The target was the bacterial crossover junction endodeoxyribonuclease RuvC.

Target sequence: MEKRILGLDPGLATLGFGVITCTQIANKVPETTVNMLDFGVIKTSADVEMGLRLCTLFDDLHTVMEEFQPDLVAIEKLFFYRMSSTILVAQARGVLILVLGQRRLPYVEFTPAQIKQALTGYGNADKLDVQEAVARELDLDEIPKPDDAADALAVALTASYQL

Starting minibinder: MPVRLEAEYPIPWDGDAIYIGYFRPSDGGTPTVRISRRDDPDGDPLAEIELYASPNADPAEVLRRAYRLALRLARRR

Here is the predicted structure of the unmutated complex.
């Protein structure tokens, strides 16, 4: 059985996305095989009026989801330790949840600690450890860039471990 | 790090708003494909979707995905 997972790292200036496939083969070790399909970012300019930025994000999220046709969406849970940027992230996340609602897509959320634990075995792992784990699990020659896209792949991988 | 635009393709649907660009970093980084939206042809993009080539993927495949995404965006306008 094959499932397609879309991982998302919400943000207004930059929203990361990563798409993986998970294939389960009964009685095979490992039972689940993951492959990367694509990864990237959606960017909006801070010079653009907020309403238009949100409309653009809305359109781009629908477009990405129409193209990749995910079975499950995985999102990093909002974490409030950088208050100056939290409002903008919340606005981007609001648009994302609206799109998911309109498309009736199931989604799961993970805290940063949950993602770190799933990928490295340590909830307090540093960023490089997580990024190296992403590259290793997806059999990539190098750590994906930019960081937002790599983080989105990490969220997708975390979801794949719960299938 | 500087990037070099190798090719840019306007999407004919709306005539002036959506462009696909293939970019290679000048110092050997991973090429990207950008789908850019502009109000001013001489200005910076209002918004972009960037797709990154998988290390093992054919660059033409990324361009085809970008073209499909651009067409979907054009239909939503």
């Amino acid at each position: 059985m094959e499932k397609r997972i879309l991982g998302l790292d919400p943000g207004l200036a930059t929203l990361g996305f990563g798409v993986i496939t998970c294939t389960q083969i009964a009685n095979k070790v490992p039972e689940t095989t993951v492959n990367m399909l694509d990864f990237g970012v959606i960017k909006t300019s801070a010079d653009v009026e907020m309403g238009l930025r949100l409309c653009t994000l809305f359109d781009d999220l629908h477009t990405v989801m129409e193209e990749f046709q995910p079975d499950l969406v995985a999102i990093e849970k909002l974490f409030f330790y950088r208050m100056s940027s939290t409002i903008l992230v919340a606005q981007a996340r609001g648009v994302l949840i609206l799109v998911l609602g309109q498309r009736r897509l199931p989604y799961v959320e993970f805290t940063p600690a949950q993602i770190k634990q799933a990928l490295t075995g340590y909830g307090n792992a540093d960023k490089l450890d997580v990024q190296e784990a992403v590259a290793r699990e997806l059999d990539l020659d190098e750590i994906p860039k930019p960081d937002d896209a790599a983080d989105a792949l990490a969220v997708a991988l975390t979801a794949s471990y719960q299938l | 790090m500087p990037v070099r635009l190798e090719a840019e393709y306007p999407i004919p649907w709306d005539g002036d708003a959506i462009y696909i660009g293939y970019f290679r970093p000048s110092d050997g980084g991973t090429p990207t494909v950008r789908i850019s939206r502009r109000d001013d042809p001489d200005g910076d993009p209002l918004a972009e979707i960037e797709l990154y080539a998988s290390p093992n993927a054919d660059p033409a495949e990324v361009l085809r995905r970008a073209y499909r995404l651009a067409l979907r965006l054009a239909r939503r306008r």

All structures and binding changes described here were computational predictions, not experimental observations.

## Step 1: Leu46 and Val62

Binder Leu46 was changed to Val and Val62 to Ala. Leu46, in the fourth strand, had shared a backbone hydrogen bond with target Ser45 and touched target Val48; Val62, in the helix, had no steady contact. When the pair was modeled, the complex was destabilized. No reliable pose emerged to show why, and the starting design was retained.

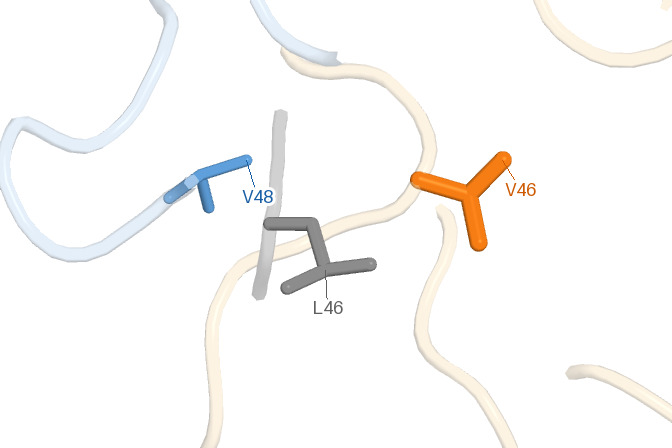
Leu46 to Val, overlaid on the earlier pose, with the old side chain gray, the new one orange and target Val48 blue. In every panel, a dashed line is a polar contact in that particular model; the text follows the consensus of the predictions, so the two can differ.

## Step 2: Leu46 and Leu63

Leu46 to Val was next paired with Leu63 to Asn, at a binder helix position without a regular target partner. The modeled variant was seemingly a weaker binder and was dropped. Its placement was uncertain. Asparagine suits helices poorly, but either substitution could have been responsible.

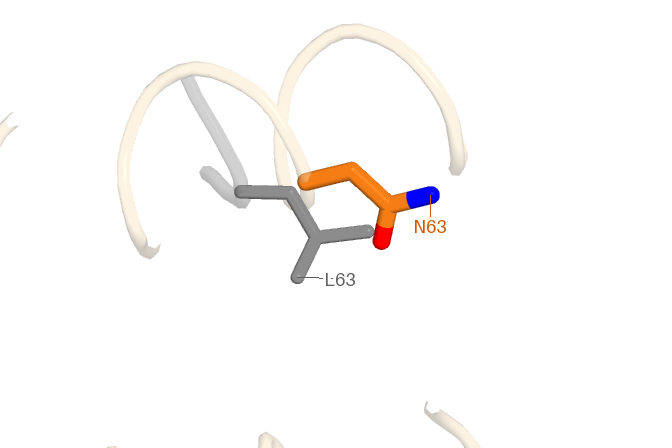
Leu63 to Asn, overlaid on the earlier pose, with no target residue nearby.

## Step 3: Leu51 and Ala60

Binder Leu51, which lay against target Phe17, was changed to Val, and Ala60, without lasting target contact, to Pro. The model indicated a much weaker interface, so neither was kept. The binding position was unresolved. Valine may have reached Phe17 less well, or proline may have disturbed the binder's helix.

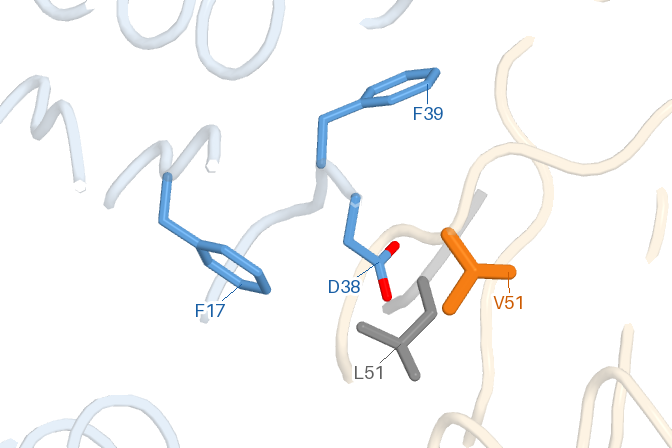
Leu51 to Val, overlaid on the earlier pose beside target Phe17, Asp38 and Phe39.

## Step 4: Thr30 and Arg68

Binder Thr30, a loop residue hydrogen-bonded to target Glu142, was changed to Val, and binder Arg68, salt-bridged to target Glu67, to Glu. Modeling both greatly destabilized the complex, and they were discarded. No dependable pose remained. Repulsion from Glu67 was a plausible cause, as was losing the threonine hydroxyl.

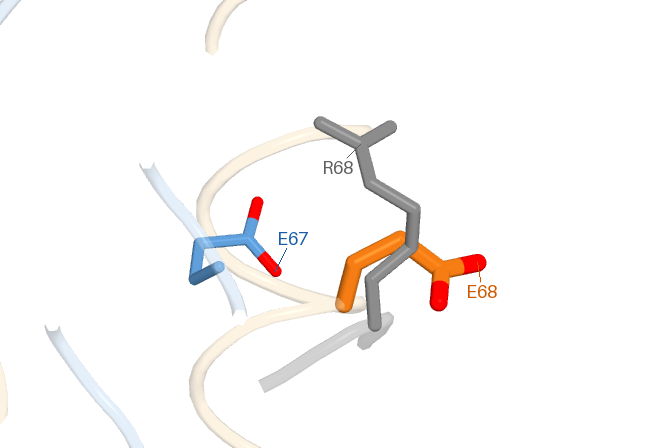
Arg68 to Glu beside target Glu67.

## Step 5: Leu71

Leu71 to Glu altered a binder helix residue with no consistent target contact. The variant appeared a far weaker binder in the model and was set aside. It could not be placed reliably, and the contacts offered no explanation.

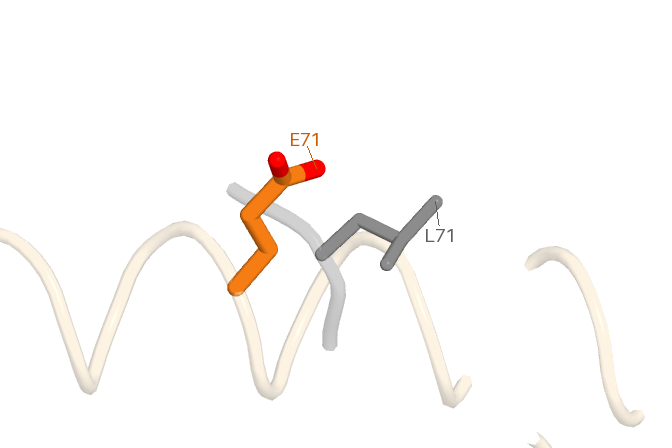
Leu71 to Glu, overlaid on the earlier pose, with no target residue in range.

## Step 6: Ile49 and Glu50

In the binder's fourth strand, Ile49 was changed to Leu and Glu50 to Asp. Ile49 had touched target Phe17 and Asp60; Glu50 had paired backbones with target Val41 and formed a salt bridge with target Lys43. The model had the interface weakening sharply, and the pair was rejected. No clear pose resulted. Both substitutions preserved chemical character, suggesting that shape or reach mattered here.

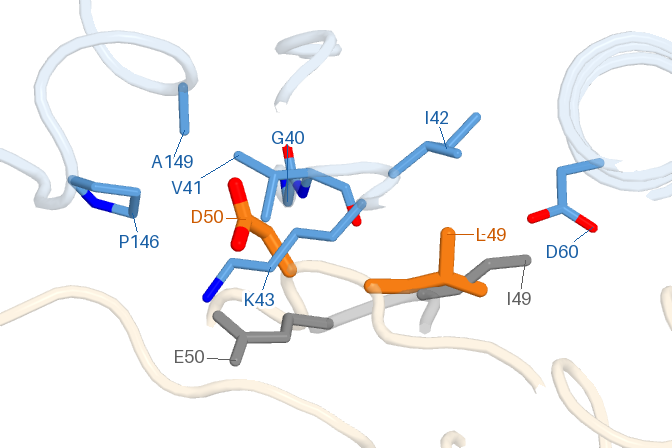
Ile49 to Leu and Glu50 to Asp, overlaid on the earlier pose near target Val41, Lys43 and Asp60.

## Step 7: Arg37 and Tyr52

Binder Arg37, salt-bridged from the third strand to target Asp60, was changed to Tyr, and binder Tyr52 to Ile. Tyr52 had bonded to the backbone of target Phe39 and rested against target Phe39, Gly40, Lys145 and Pro146. When this was modeled, the complex lost stability, so the starting design stood. The arrangement became uncertain, perhaps through loss of the charge or of Tyr52's broad ring.

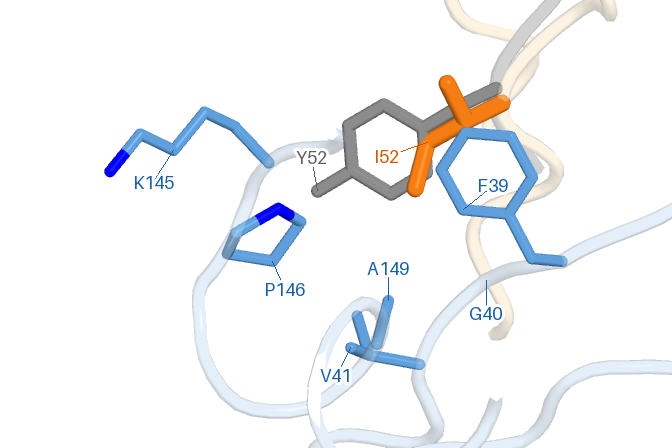
Tyr52 to Ile among target Phe39, Gly40, Lys145 and Pro146.

## Step 8: Arg37 and Leu69

Binder Arg37, the partner of target Asp60, was changed to Lys, and binder Leu69, which met target Thr63 and Glu67, to Val. The modeled variant seemed to bind more weakly and was not kept. It had no trustworthy pose. Charge and hydrophobic character survived, so shorter reach at either position may have mattered.

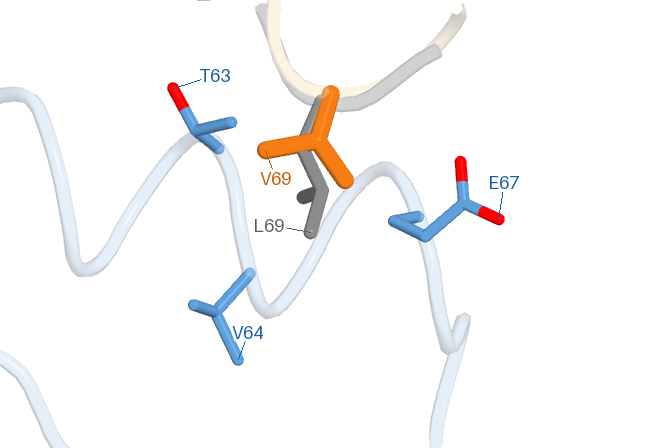
Leu69 to Val facing target Thr63, Val64 and Glu67.

## Step 9: Asp39 and Leu71

Asp39 to Leu, in a binder loop, was combined with Leu71 to Glu. Neither original residue had steadily touched the target. The model indicated a stronger interface, and this became the best design so far.

Neither new residue made a lasting contact. Elsewhere, binder Arg37 gained a salt bridge with target Asp59, binder Glu48 met target Thr56 while nearing the like-charged target Asp60, and binder Thr30 lost its bond to target Glu142. Since Glu71 alone had fared badly, Leu39 apparently made the difference in this pairing, possibly by repositioning the loop near Arg37.

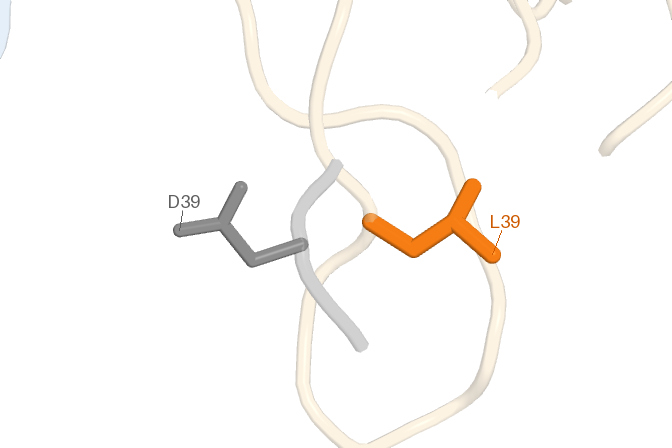
Asp39 to Leu, with the old binder overlaid on the new pose and no target residue nearby.

## Step 10: Leu73

Leu73 in the binder helix, then resting against target Asp59, was changed to Arg. Once modeled, the complex was less stable than with the best design so far, and Leu73 stayed. Arg73 formed a salt bridge with target Asp60, but binder Arg37 lost its bridges to target Asp59 and Asp60, and binder Glu48 left target Thr56. The two arginines probably competed for one acidic patch.

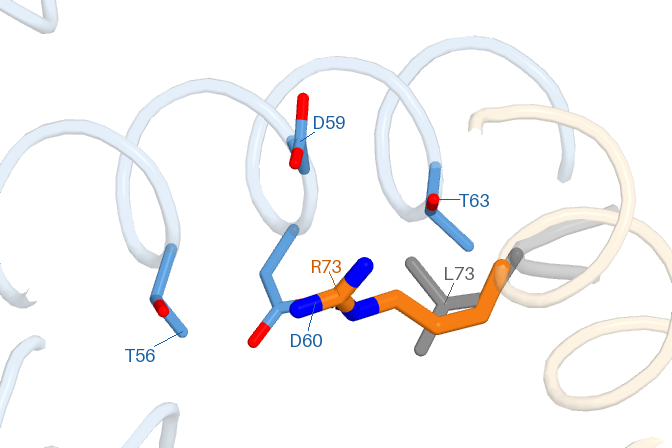
Leu73 to Arg near target Thr56, Asp59, Asp60 and Thr63.

## Step 11: Ile20

Ile20 to Val trimmed a residue in the binder's second strand that had no regular target partner. Modeled with the target, the variant was seemingly a stronger binder and was carried forward. Val20 added no contact, so any benefit was presumably indirect, perhaps through internal packing.

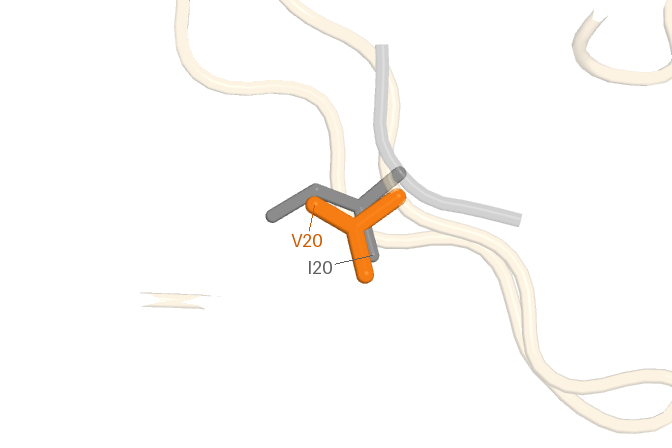
Ile20 to Val, with no target residue close enough to draw.

## Step 12: Pro10 and Gly21

Pro10 to Arg and Gly21 to Arg altered the binder's first and second strands, at positions without steady target contacts. According to the model, they strengthened the interface, and both joined the best design so far. Neither arginine engaged the target, although binder Leu46 gained packing against target Ser45. Proline and glycine often suit strands poorly, so either replacement may have steadied the sheet; positive charge may also have complemented the acidic site.

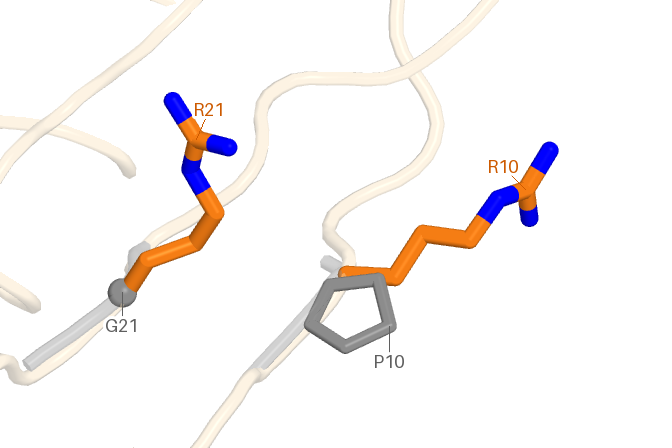
Pro10 to Arg and Gly21 to Arg, with no target residue nearby.

## Step 13: Tyr52 and Arg76

Binder Tyr52, lying against target Phe39, Gly40 and Pro146, was changed to Asp, and binder Arg76 to Asn. Arg76 had bridged target Asp59 and Glu66 and touched target His62. When these were modeled, the complex was severely destabilized, and both were dropped. No convincing pose was found, plausibly because aromatic packing, salt bridges or both were lost.

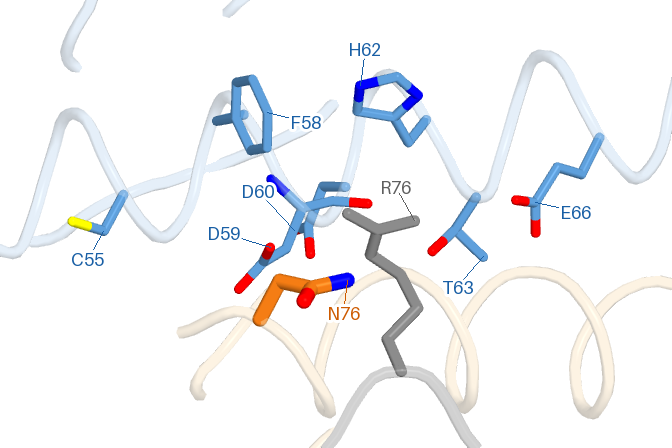
Arg76 to Asn, overlaid on the earlier pose near target Asp59, His62 and Glu66.

## Step 14: Ile18 and Leu46

Binder Ile18, a second-strand residue without persistent contact, was changed to Val, as was binder Leu46, which touched target Ser45 and Val48. The modeled variant looked a weaker binder and was discarded. Val46 kept the backbone bond and the Val48 contact but lost packing against Ser45, while binder Leu73 gained contact with target Asp60. Every variant containing Val46 had fared worse, hinting that leucine fitted better, though none isolated it.

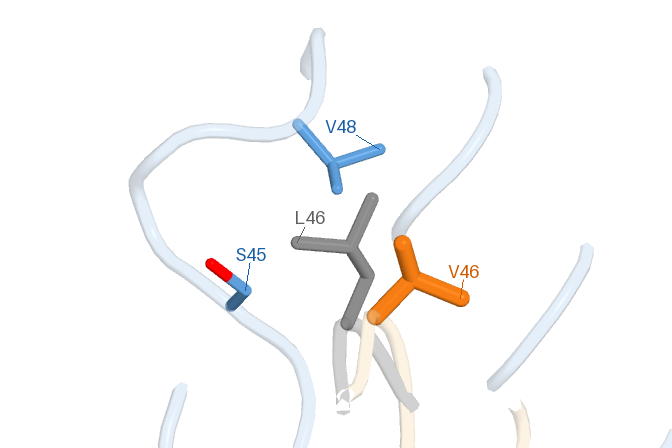
Leu46 to Val beside target Ser45 and Val48.

## Step 15: Glu48

Binder Glu48, whose backbone bonded to that of target Lys43, was changed to Asp. The model reported a greatly weakened interface, so Glu48 remained. The backbone bond persisted, leaving the loss unexplained by contacts. Aspartate's shorter reach or poorer fit to strands may have been responsible.

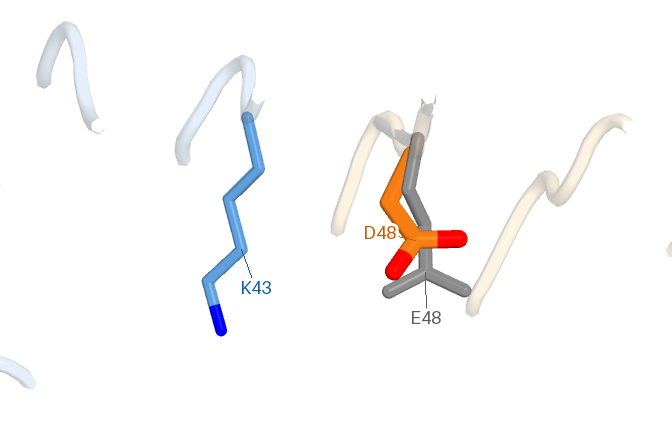
Glu48 to Asp beside target Lys43.

## Step 16: Thr30

Binder Thr30, by then hydrogen-bonded to target Glu142 again, was changed to His. When this was modeled, the complex was about as stable as before, and the substitution was not adopted. His30 leaned on target Phe39 instead. Binder Leu51 gained contacts with target Asp38 and Phe68, and binder Leu73 with target Asp60, while binder Leu46 and Arg72 lost packing against target Ser45 and Glu67, respectively. Gains and losses may have cancelled.

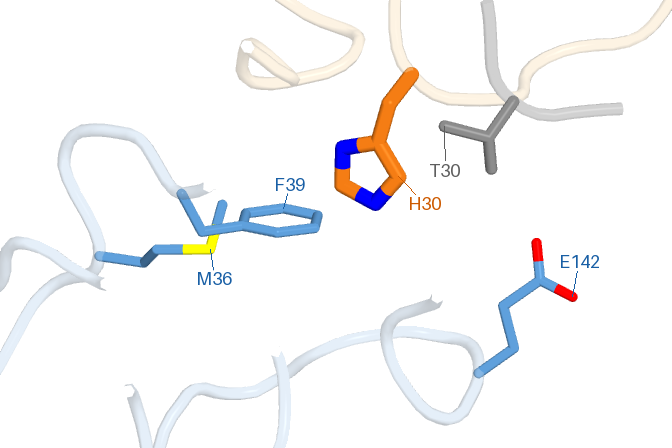
Thr30 to His near target Met36, Phe39 and Glu142.

## Step 17: Glu48

Binder Glu48, still paired with the backbone of target Lys43, was changed to Gln. The modeled variant was seemingly no different as a binder and was not taken forward. Gln48 kept the backbone bond. Set beside the aspartate result, this suggested that length mattered more than charge.

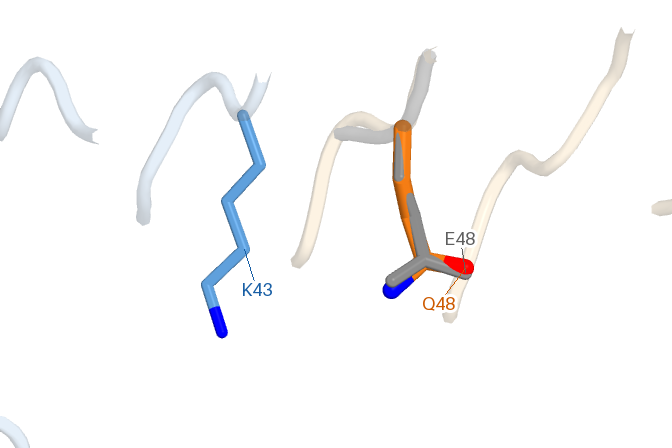
Glu48 to Gln beside target Lys43.

## The resulting design

The best design overall carried Pro10 to Arg, Ile20 to Val, Gly21 to Arg, Asp39 to Leu and Leu71 to Glu. It was predicted to bind far better than the start, with a confidently modeled interface, although none of these residues steadily touched the target.

Final sequence: MPVRLEAEYRIPWDGDAIYVRYFRPSDGGTPTVRISRRLDPDGDPLAEIELYASPNADPAEVLRRAYRLAERLARRR

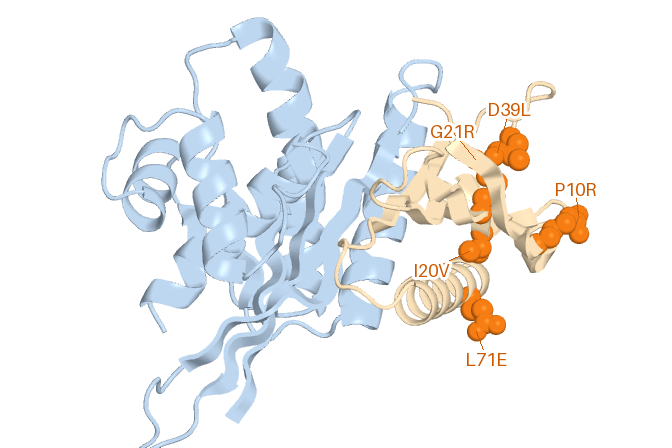
The final complex, with the target pale blue, the binder pale orange and the substituted side chains as orange spheres.

## What the predictions favored

The predictions favored a binder strand pairing its backbone with target Phe39, Val41, Lys43 and Ser45. Along it, the best design kept hydrophobic Leu46 against target Val48, Ile49 and Leu51 against target Phe17, acidic Glu50 reaching target Lys43, and aromatic Tyr52 over target Phe39, Gly40 and Pro146. Binder position 48 accepted Glu or Gln, but not Asp.

They also favored long, positive side chains facing the target's acidic helix. Binder Arg37, Arg65, Arg68, Arg72, Arg76 and Arg77 together met target Asp59, Asp60, Glu66 and Glu67, with binder Leu69 and Leu73 providing packing. Variants that shortened interface side chains or removed these charges fared worse, though mostly in pairs that left individual blame uncertain. An extra arginine at binder position 73 was also disfavored. The predicted gains came from preserving the contacting residues and adjusting the scaffold around them.